# Editing a minibinder against a PRC-barrel domain-containing protein

The target is a PRC-barrel domain-containing protein from a Bacillota bacterium.

Target sequence: MWLDRDRTLILDRNRDTWQLPLVDCSGDYVGQVVGQIVEPKACMVRYFLVYDPESERRFPLPSDLVVQIGDEIHCQISPQQIARLPEYKQQLEREHEILIYQIIDRIPYWEESLQP

Starting binder sequence: GKRRQTNPFGSDVMSFLLYDSDGNYIELDIELDGDLATVEVIQSNIPLSVDVKDNKLTVTYEKDGEIITKSTDIDVKNHQDILYEIIRLLLQQ

Structure prediction before any mutation:
Amino acid sequence: MWLDRDRTLILDRNRDTWQLPLVDCSGDYVGQVVGQIVEPKACMVRYFLVYDPESERRFPLPSDLVVQIGDEIHCQISPQQIARLPEYKQQLEREHEILIYQIIDRIPYWEESLQP
Amino acid sequence: GKRRQTNPFGSDVMSFLLYDSDGNYIELDIELDGDLATVEVIQSNIPLSVDVKDNKLTVTYEKDGEIITKSTDIDVKNHQDILYEIIRLLLQQ
């Protein structure tokens, strides 16, 4: 790891997340990791791209929700929140990122320096 | 026996979107087939090409009107290792 600032996921060459199962706050299967959305200058994975085989859609899931990574990725997110996440198509605009962070009820990563 | 796919996509491809706060973006697909890797630039707002051959990763891109080519030796192991090296070469001064 190049940066170890907090529990937010850091880009790490030794931690391949390819097809790791992702589970919600109850431990129920959500989907599998098929990609990442990365901010290189911050050395941070900002979202996992998750594929749900039942709905056949990919959606971005904020890395801020990750509690633990082992043989599964455990996330603090409910099925109701997951259902509201927008489908990932080609790009993730800031407008879409704002909506995602509203759905998960978290301070956006780009606004954390404004926290009291 | 014949090689089998391990996921519903039918291939060993992982997608990466790299972006920064200045509006720069690069989308890559990294495909693995045994010890062979292919990197495809899906879209990018900077001219960019990535090649993996003979355990060497080569990145060619444009910065401030100059064409820059950088290479490093790699051992093809997983998607994350290749992504890490691509990012390292892109951010290297």

All structures and binding outcomes described here are computed predictions rather than measurements.

## Trial 1: Q80H

Binder Q80, in the first helix, rests against target R13 and hydrogen bonds to target Q36. The Q80H edit gives a loss in predicted affinity, and the starting design is retained. Histidine keeps a hydrogen bond to Q36 but lies against target D16 and Q36 instead of R13. The rigid ring may fit this site less well than glutamine's flexible chain.

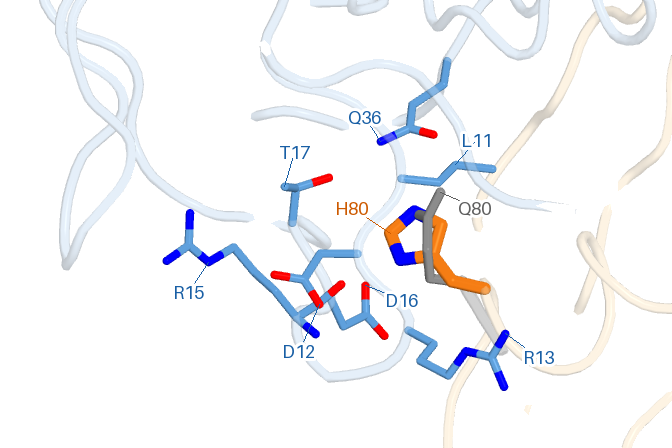
Q80H near target R13, D16 and Q36, with the old side chain in gray, the new one in orange and target residues in blue. Each close-up shows one of several predicted models, with close polar atoms joined by dashes; a bond that most other predictions lack is treated as absent in the text.

## Trial 2: S11D, L18S, Q80Y and Y84L

Binder loop residue S11 grazes target W18, and L18, in the first strand, contacts target V38 and P40. In the binder helix, Q80 meets target R13 and Q36, and Y84 meets target W2 and R13. This variant's predicted engagement with the target fades sharply, and the edits are dropped. No reliable bound arrangement emerges. Replacing leucine with a small, polar serine could uncover a hydrophobic patch, although any of the four edits may contribute.

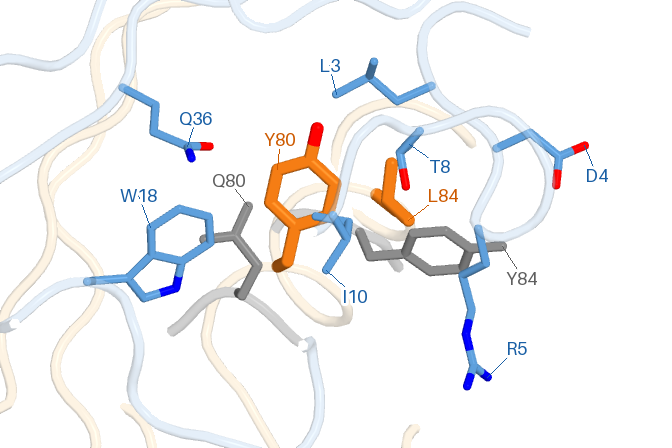
Q80Y and Y84L, shown with target residues including R5, I10, W18 and Q36.

## Trial 3: L18S, Y19G, H79F and Y84F

Binder L18 covers target V38 and P40, while binder Y19 touches target I37 and pairs with the V38 backbone. Binder H79 contacts target D16 and W18, and binder Y84 contacts target W2 and R13. Predicted binding deteriorates greatly versus the best design so far, which remains the starting sequence. The variant cannot be placed with confidence. Removing two adjacent large side chains and introducing a flexible glycine may undermine the strand, but the helix edits could also matter.

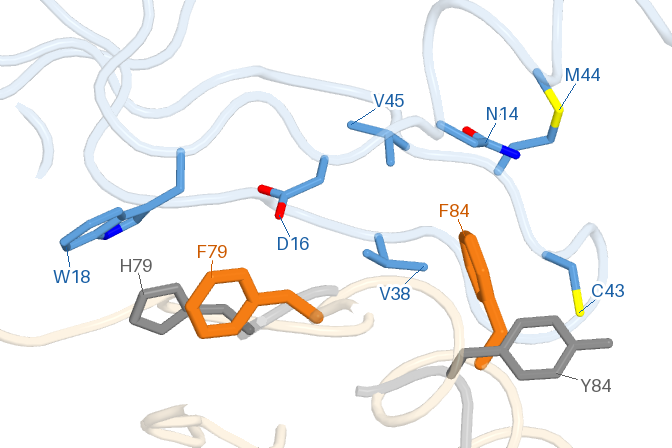
Y84F and H79F, shown with target residues including D16, W18, V38 and M44.

## Trial 4: Y19R

Binder Y19 lies against target I37 and makes a backbone hydrogen bond with target V38. Relative to the best design so far, Y19R raises the predicted affinity, and the edit is carried forward. Arginine preserves both contacts and adds a salt bridge to target E97, plus hydrogen bonds to target Y109 and the backbone of target L92. Its long aliphatic stem probably maintains the packing while the charged tip reaches polar partners that tyrosine does not engage.

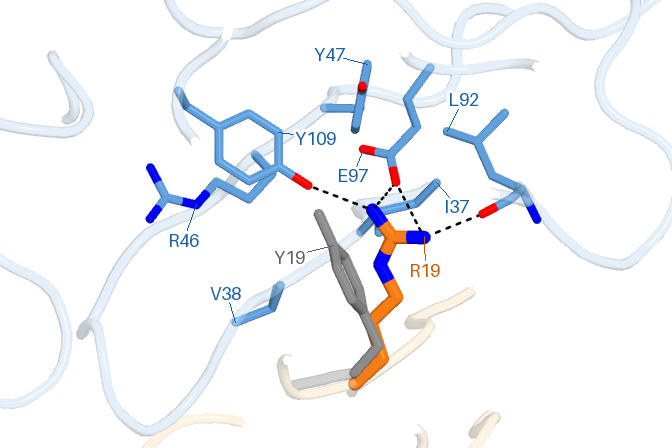
Y19R among target I37, V38, L92, E97 and Y109.

## Trial 5: R19I

Isoleucine replaces binder R19, which contacts target I37, V38, L92, E97 and Y109. All told, the R19I variant is predicted to bind about as well, and arginine stays. Isoleucine keeps the backbone bond and nestles against target I37 and E39, without arginine's polar side-chain contacts. Elsewhere, binder Q43 gains a hydrogen bond to the target Q90 backbone, and binder H79 loses its backbone bond to target D16. The salt bridge thus appears dispensable, perhaps because a strand-favoring hydrophobic residue compensates.

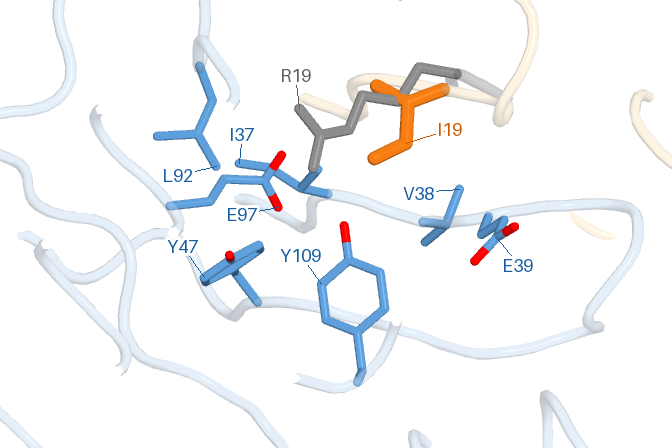
R19I with target I37, V38, E39, L92, E97 and Y109.

## Trial 6: K2E, D20G, I87R and R88L

Binder K2 and R88 make no lasting target contact. Binder strand residue D20 brushes target K41, and helix residue I87 sits against target P40. Predicted affinity for this variant goes far down, so the edits are discarded. The new R87 touches target P40 and C43 and hydrogen bonds to the P40 backbone, while the other three edited residues have no stable partner. These contacts do not explain the loss, though glycine might loosen the binder strand.

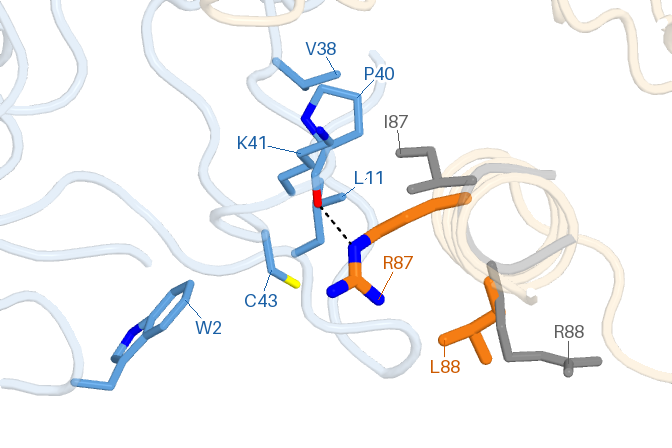
I87R and R88L near target P40, K41 and C43.

## Trial 7: F16L, L17W, Q80F and L83E

Binder F16 and Q80 both contact target Q36. Binder L17 pairs with the backbones of target Q36 and V38 and touches I37 between them, while binder helix residue L83 skims Q36 and V38. The variant shows a large loss in predicted affinity and is set aside.

Binder W17 keeps the pairing and reaches target Y88, Q90 and Q91, and binder F80 trades the Q36 hydrogen bond for contacts with target R13, N14 and W18. However, the binder shifts, its L16 and E83 make only faint contact, and contacts with target G35 and D16 disappear. The added bulk, or a charge at a normally hydrophobic position, may outweigh the new interactions.

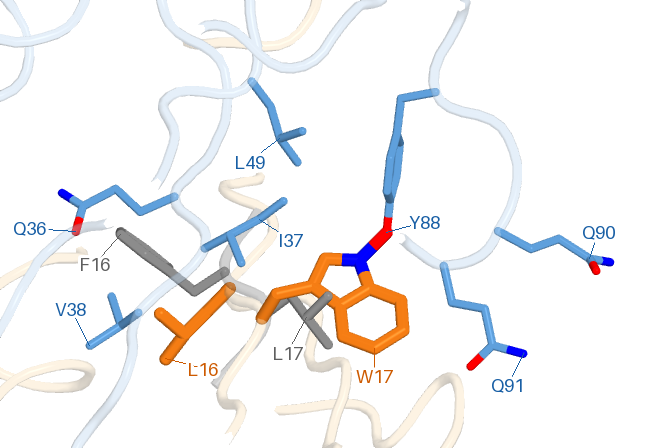
L17W and F16L with target Q36, I37, V38, Y88, Q90 and Q91.

## Trial 8: L83F

Binder L83, in the helix, makes only glancing contact with target Q36 and V38. The L83F variant's modelled engagement with the target fades greatly, and leucine is retained. Phenylalanine presses against V38, and binder S15 and E27 gain hydrogen bonds to target R58 and Y88, respectively. Meanwhile, binder R19 leaves target I37 and approaches the like-charged target R94. The larger ring plausibly disturbs how the binder strand is seated.

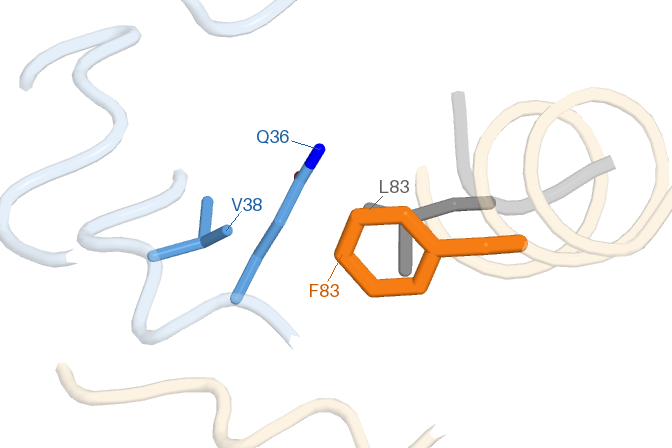
L83F beside target Q36 and V38.

## Trial 9: D12E, M14L, R19G and R88K

Binder loop residue D12 touches target W18, and strand residue M14 spans target T17, W18, G35 and Q36. Binder R19 holds its network around target E97, while binder R88 has no regular partner. Computed binding deteriorates severely versus the best design so far, and none of the edits is kept. No dependable complex is obtained. Glycine cannot supply arginine's side-chain contacts, and branched leucine may fit less well than methionine, but their effects are not separated.

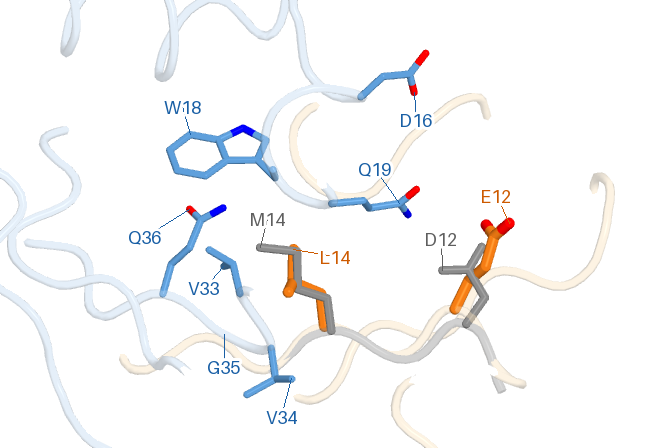
M14L and D12E with target W18, V34, G35 and Q36.

## Trial 10: L18K

Consider L18K, which puts a charge where the binder strand covers target V38 and P40. Relative to the best design so far, predicted affinity is greatly lowered, and leucine stays. Lysine finds no stable contact, and the strand pairing slips by two residues: binder V13 and S15 now pair with target Q36 and V38, in place of binder S15 and L17. This suggests that hydrophobic packing at position 18 helps hold the strand in register.

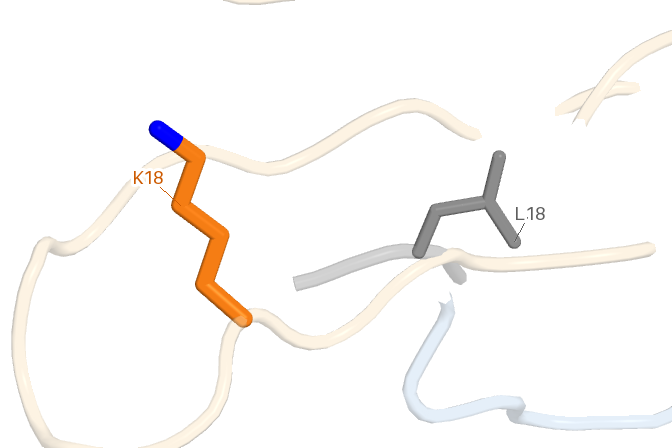
L18K, with the earlier binder superimposed on the variant's pose and no target residue near enough to draw.

## Trial 11: R3Q, F16Y and D20P

Binder loop residue R3 has no persistent contact. On the binder strand, F16 rests on target Q36 and D20 lightly touches target K41. All told, this variant is predicted to bind more weakly, and it is not adopted. Tyrosine keeps the Q36 contact, glutamine grazes target Y29, and proline brushes target P40 and K41. Binder M14 also gains contacts with target V33 and V34. The contacts offer no clear cause, although proline's constrained backbone may suit the strand poorly.

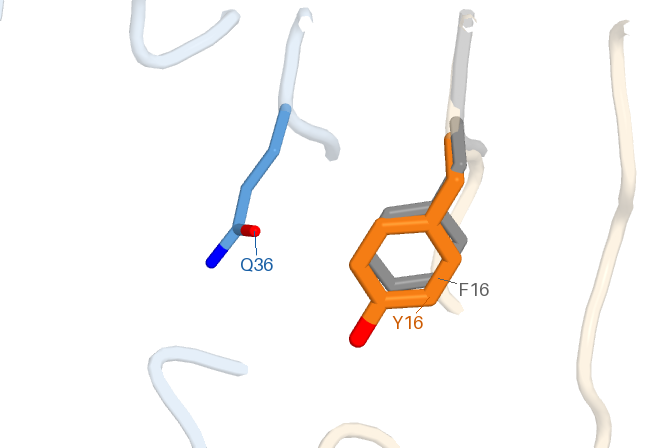
F16Y beside target Q36.

## Trial 12: R19H

Binder R19 pairs with target V38, touches target I37 and makes polar contacts with target L92, E97 and Y109. Predicted affinity for the R19H variant goes down, so arginine remains. Histidine retains only the backbone bond to V38. It seems to offer neither the polar reach of arginine nor the hydrophobic packing of isoleucine.

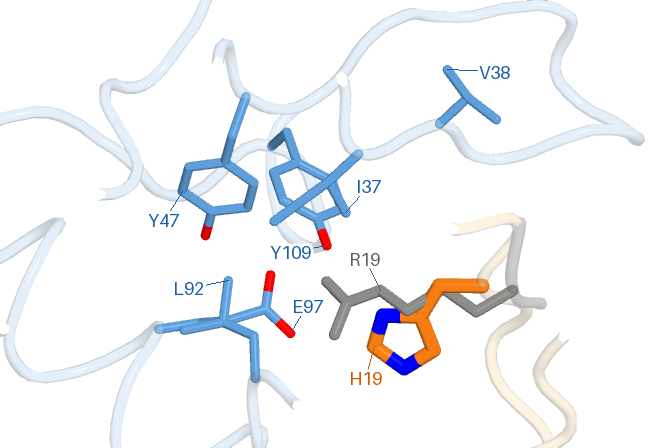
R19H with target I37, V38, L92, E97 and Y109.

## Trial 13: D12F

Binder D12 lies against target W18 from the loop preceding the first strand. The D12F edit gives approximate parity in predicted affinity and is not carried forward. Phenylalanine touches the same tryptophan and adds no partner. Since acidic and aromatic side chains fare similarly, this contact probably has little chemical selectivity.

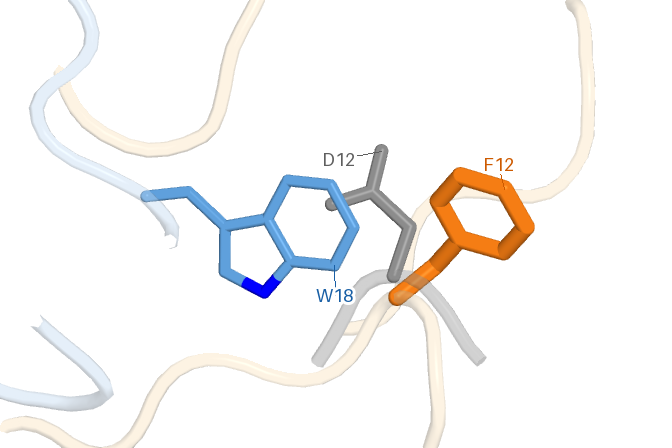
D12F beside target W18.

## Trial 14: N7G, S11A, Q43M and D81I

Binder loop residues N7 and S11 graze target Q19 and W18, respectively. Binder Q43, in the third strand, brushes target Q91, and helix residue D81 skims target R13 and N14. The variant's predicted engagement with the target intensifies, and all four edits join Y19R.

Methionine now rests on target Q90 and isoleucine on target R13, while the loop contacts stay faint. Binder F9 gains contact with target V34, and binder D20 and D22 engage target K41, the latter through a salt bridge. Better peripheral packing may help, but no single edit can be credited.

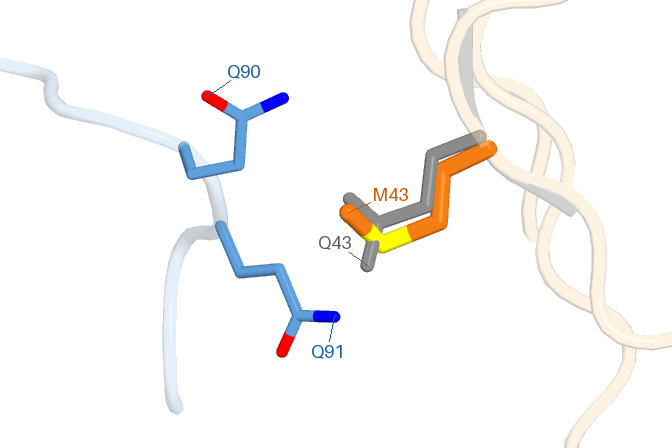
Q43M near target Q90 and Q91.

## Trial 15: F9L, R19E, L83R and L91A

Binder F9 touches target V34, and binder R19 bonds to target V38, L92, E97 and Y109. In the binder helix, L83 grazes target L11, Q36 and V38, while L91 covers target P40 and K41. Predicted binding deteriorates sharply versus the best design so far, and the edits are rejected. The variant has no trustworthy placement. Glutamate could repel target E97, and the helix edits could weaken hydrophobic packing, but neither effect is isolated.

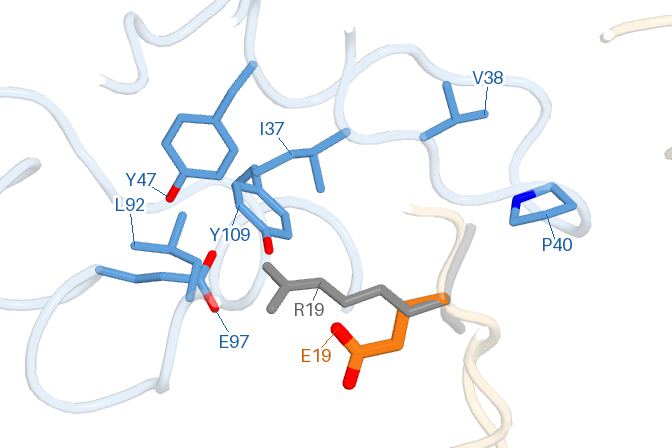
R19E, with the variant superimposed on the earlier design's pose, near target I37, L92, E97 and Y109.

## Trial 16: D12E, M14L, D20N and H79F

Binder D12, M14 and H79 all touch target W18. M14 also contacts target T17, G35 and Q36, H79 hydrogen bonds to target D16, and binder D20 forms a salt bridge with target K41. Relative to the best design so far, expected affinity is greatly lowered, and the edits are dropped. No convincing bound structure results. Asparagine lacks the charge for the salt bridge, and phenylalanine lacks histidine's polar atoms, so these substitutions may together weaken several contacts despite their similar sizes.

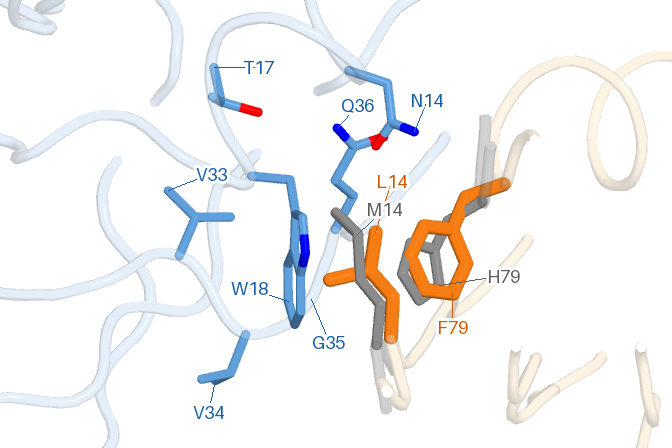
M14L and H79F with target T17, W18, G35 and Q36.

## Trial 17: Q5N, V13Y and D75E

These edits fall in binder loops. Q5 lightly touches target W18 and Q19, V13 grazes target W18 and V34, and D75 has no lasting contact. All told, the variant is predicted to bind more strongly, and all three edits are kept.

Binder Y13 makes a backbone hydrogen bond to target W18, whereas binder N5 and E75 have no steady partner. Binder F9 loses its packing against target V34, as does binder D12 against W18. A rearranged loop may account for the gain, although tyrosine's own contribution is not isolated.

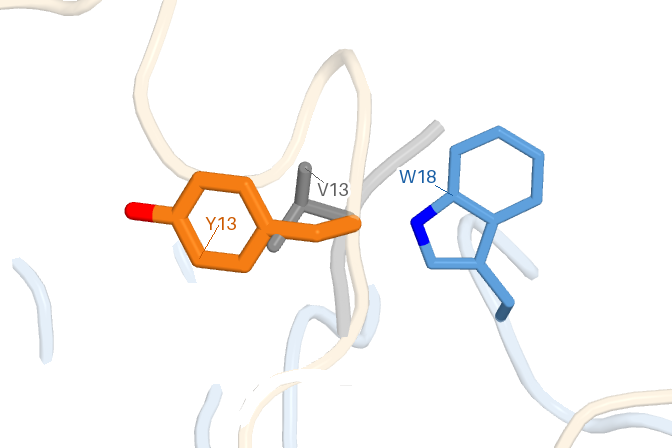
V13Y beside target W18.

## The design combining Q5N, N7G, S11A, V13Y, Y19R, Q43M, D75E and D81I

The best design overall carries the edits from trials 4, 14 and 17. It is predicted to bind far better than the starting design, and its interface is modelled with confidence.

Final binder sequence: GKRRNTGPFGADYMSFLLRDSDGNYIELDIELDGDLATVEVIMSNIPLSVDVKDNKLTVTYEKDGEIITKSTDIEVKNHQIILYEIIRLLLQQ

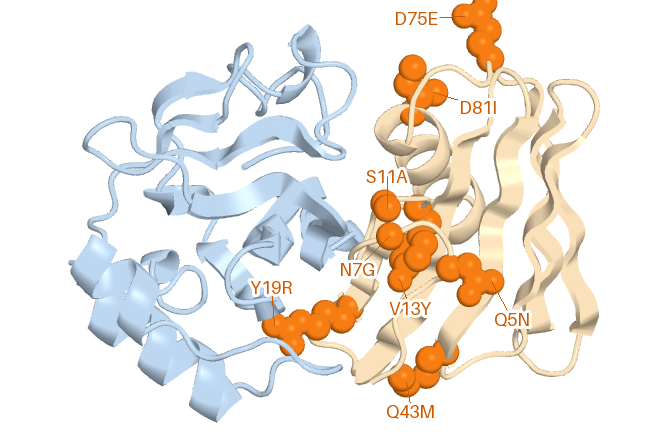
The whole final complex, with the target in pale blue, the binder in pale orange and side chains that differ from the start as orange spheres.

## What the predictions favor

The predictions favor a binder strand whose positions 15, 17 and 19 pair with the backbone of target V34, Q36 and V38. A hydrophobic leucine at binder position 18 appears to secure this register, joining binder I87 and L91 around target P40. Position 19 does best with arginine, which reaches target L92, E97 and Y109, or comparably with isoleucine, which relies on packing.

Around this strand, the favored design places binder M14 and H79 against target W18, binder Q80 at target Q36, and the acidic binder D20 and D22 beside target K41. Among these, only glutamine at position 80 is supported by a single edit. Hydrophobic residues at binder positions 43 and 81 and tyrosine at 13 accompany gains, but only in combination with other edits.

The predictions disfavor lysine at binder position 18, histidine at 19 or 80, and a bulky phenylalanine at 83. Combinations containing serine at 18, glycine or glutamate at 19, a charge at 83, or a replacement for M14, D20 or H79 also fare poorly. Extra contacts appear to be of little use when they displace the paired strand.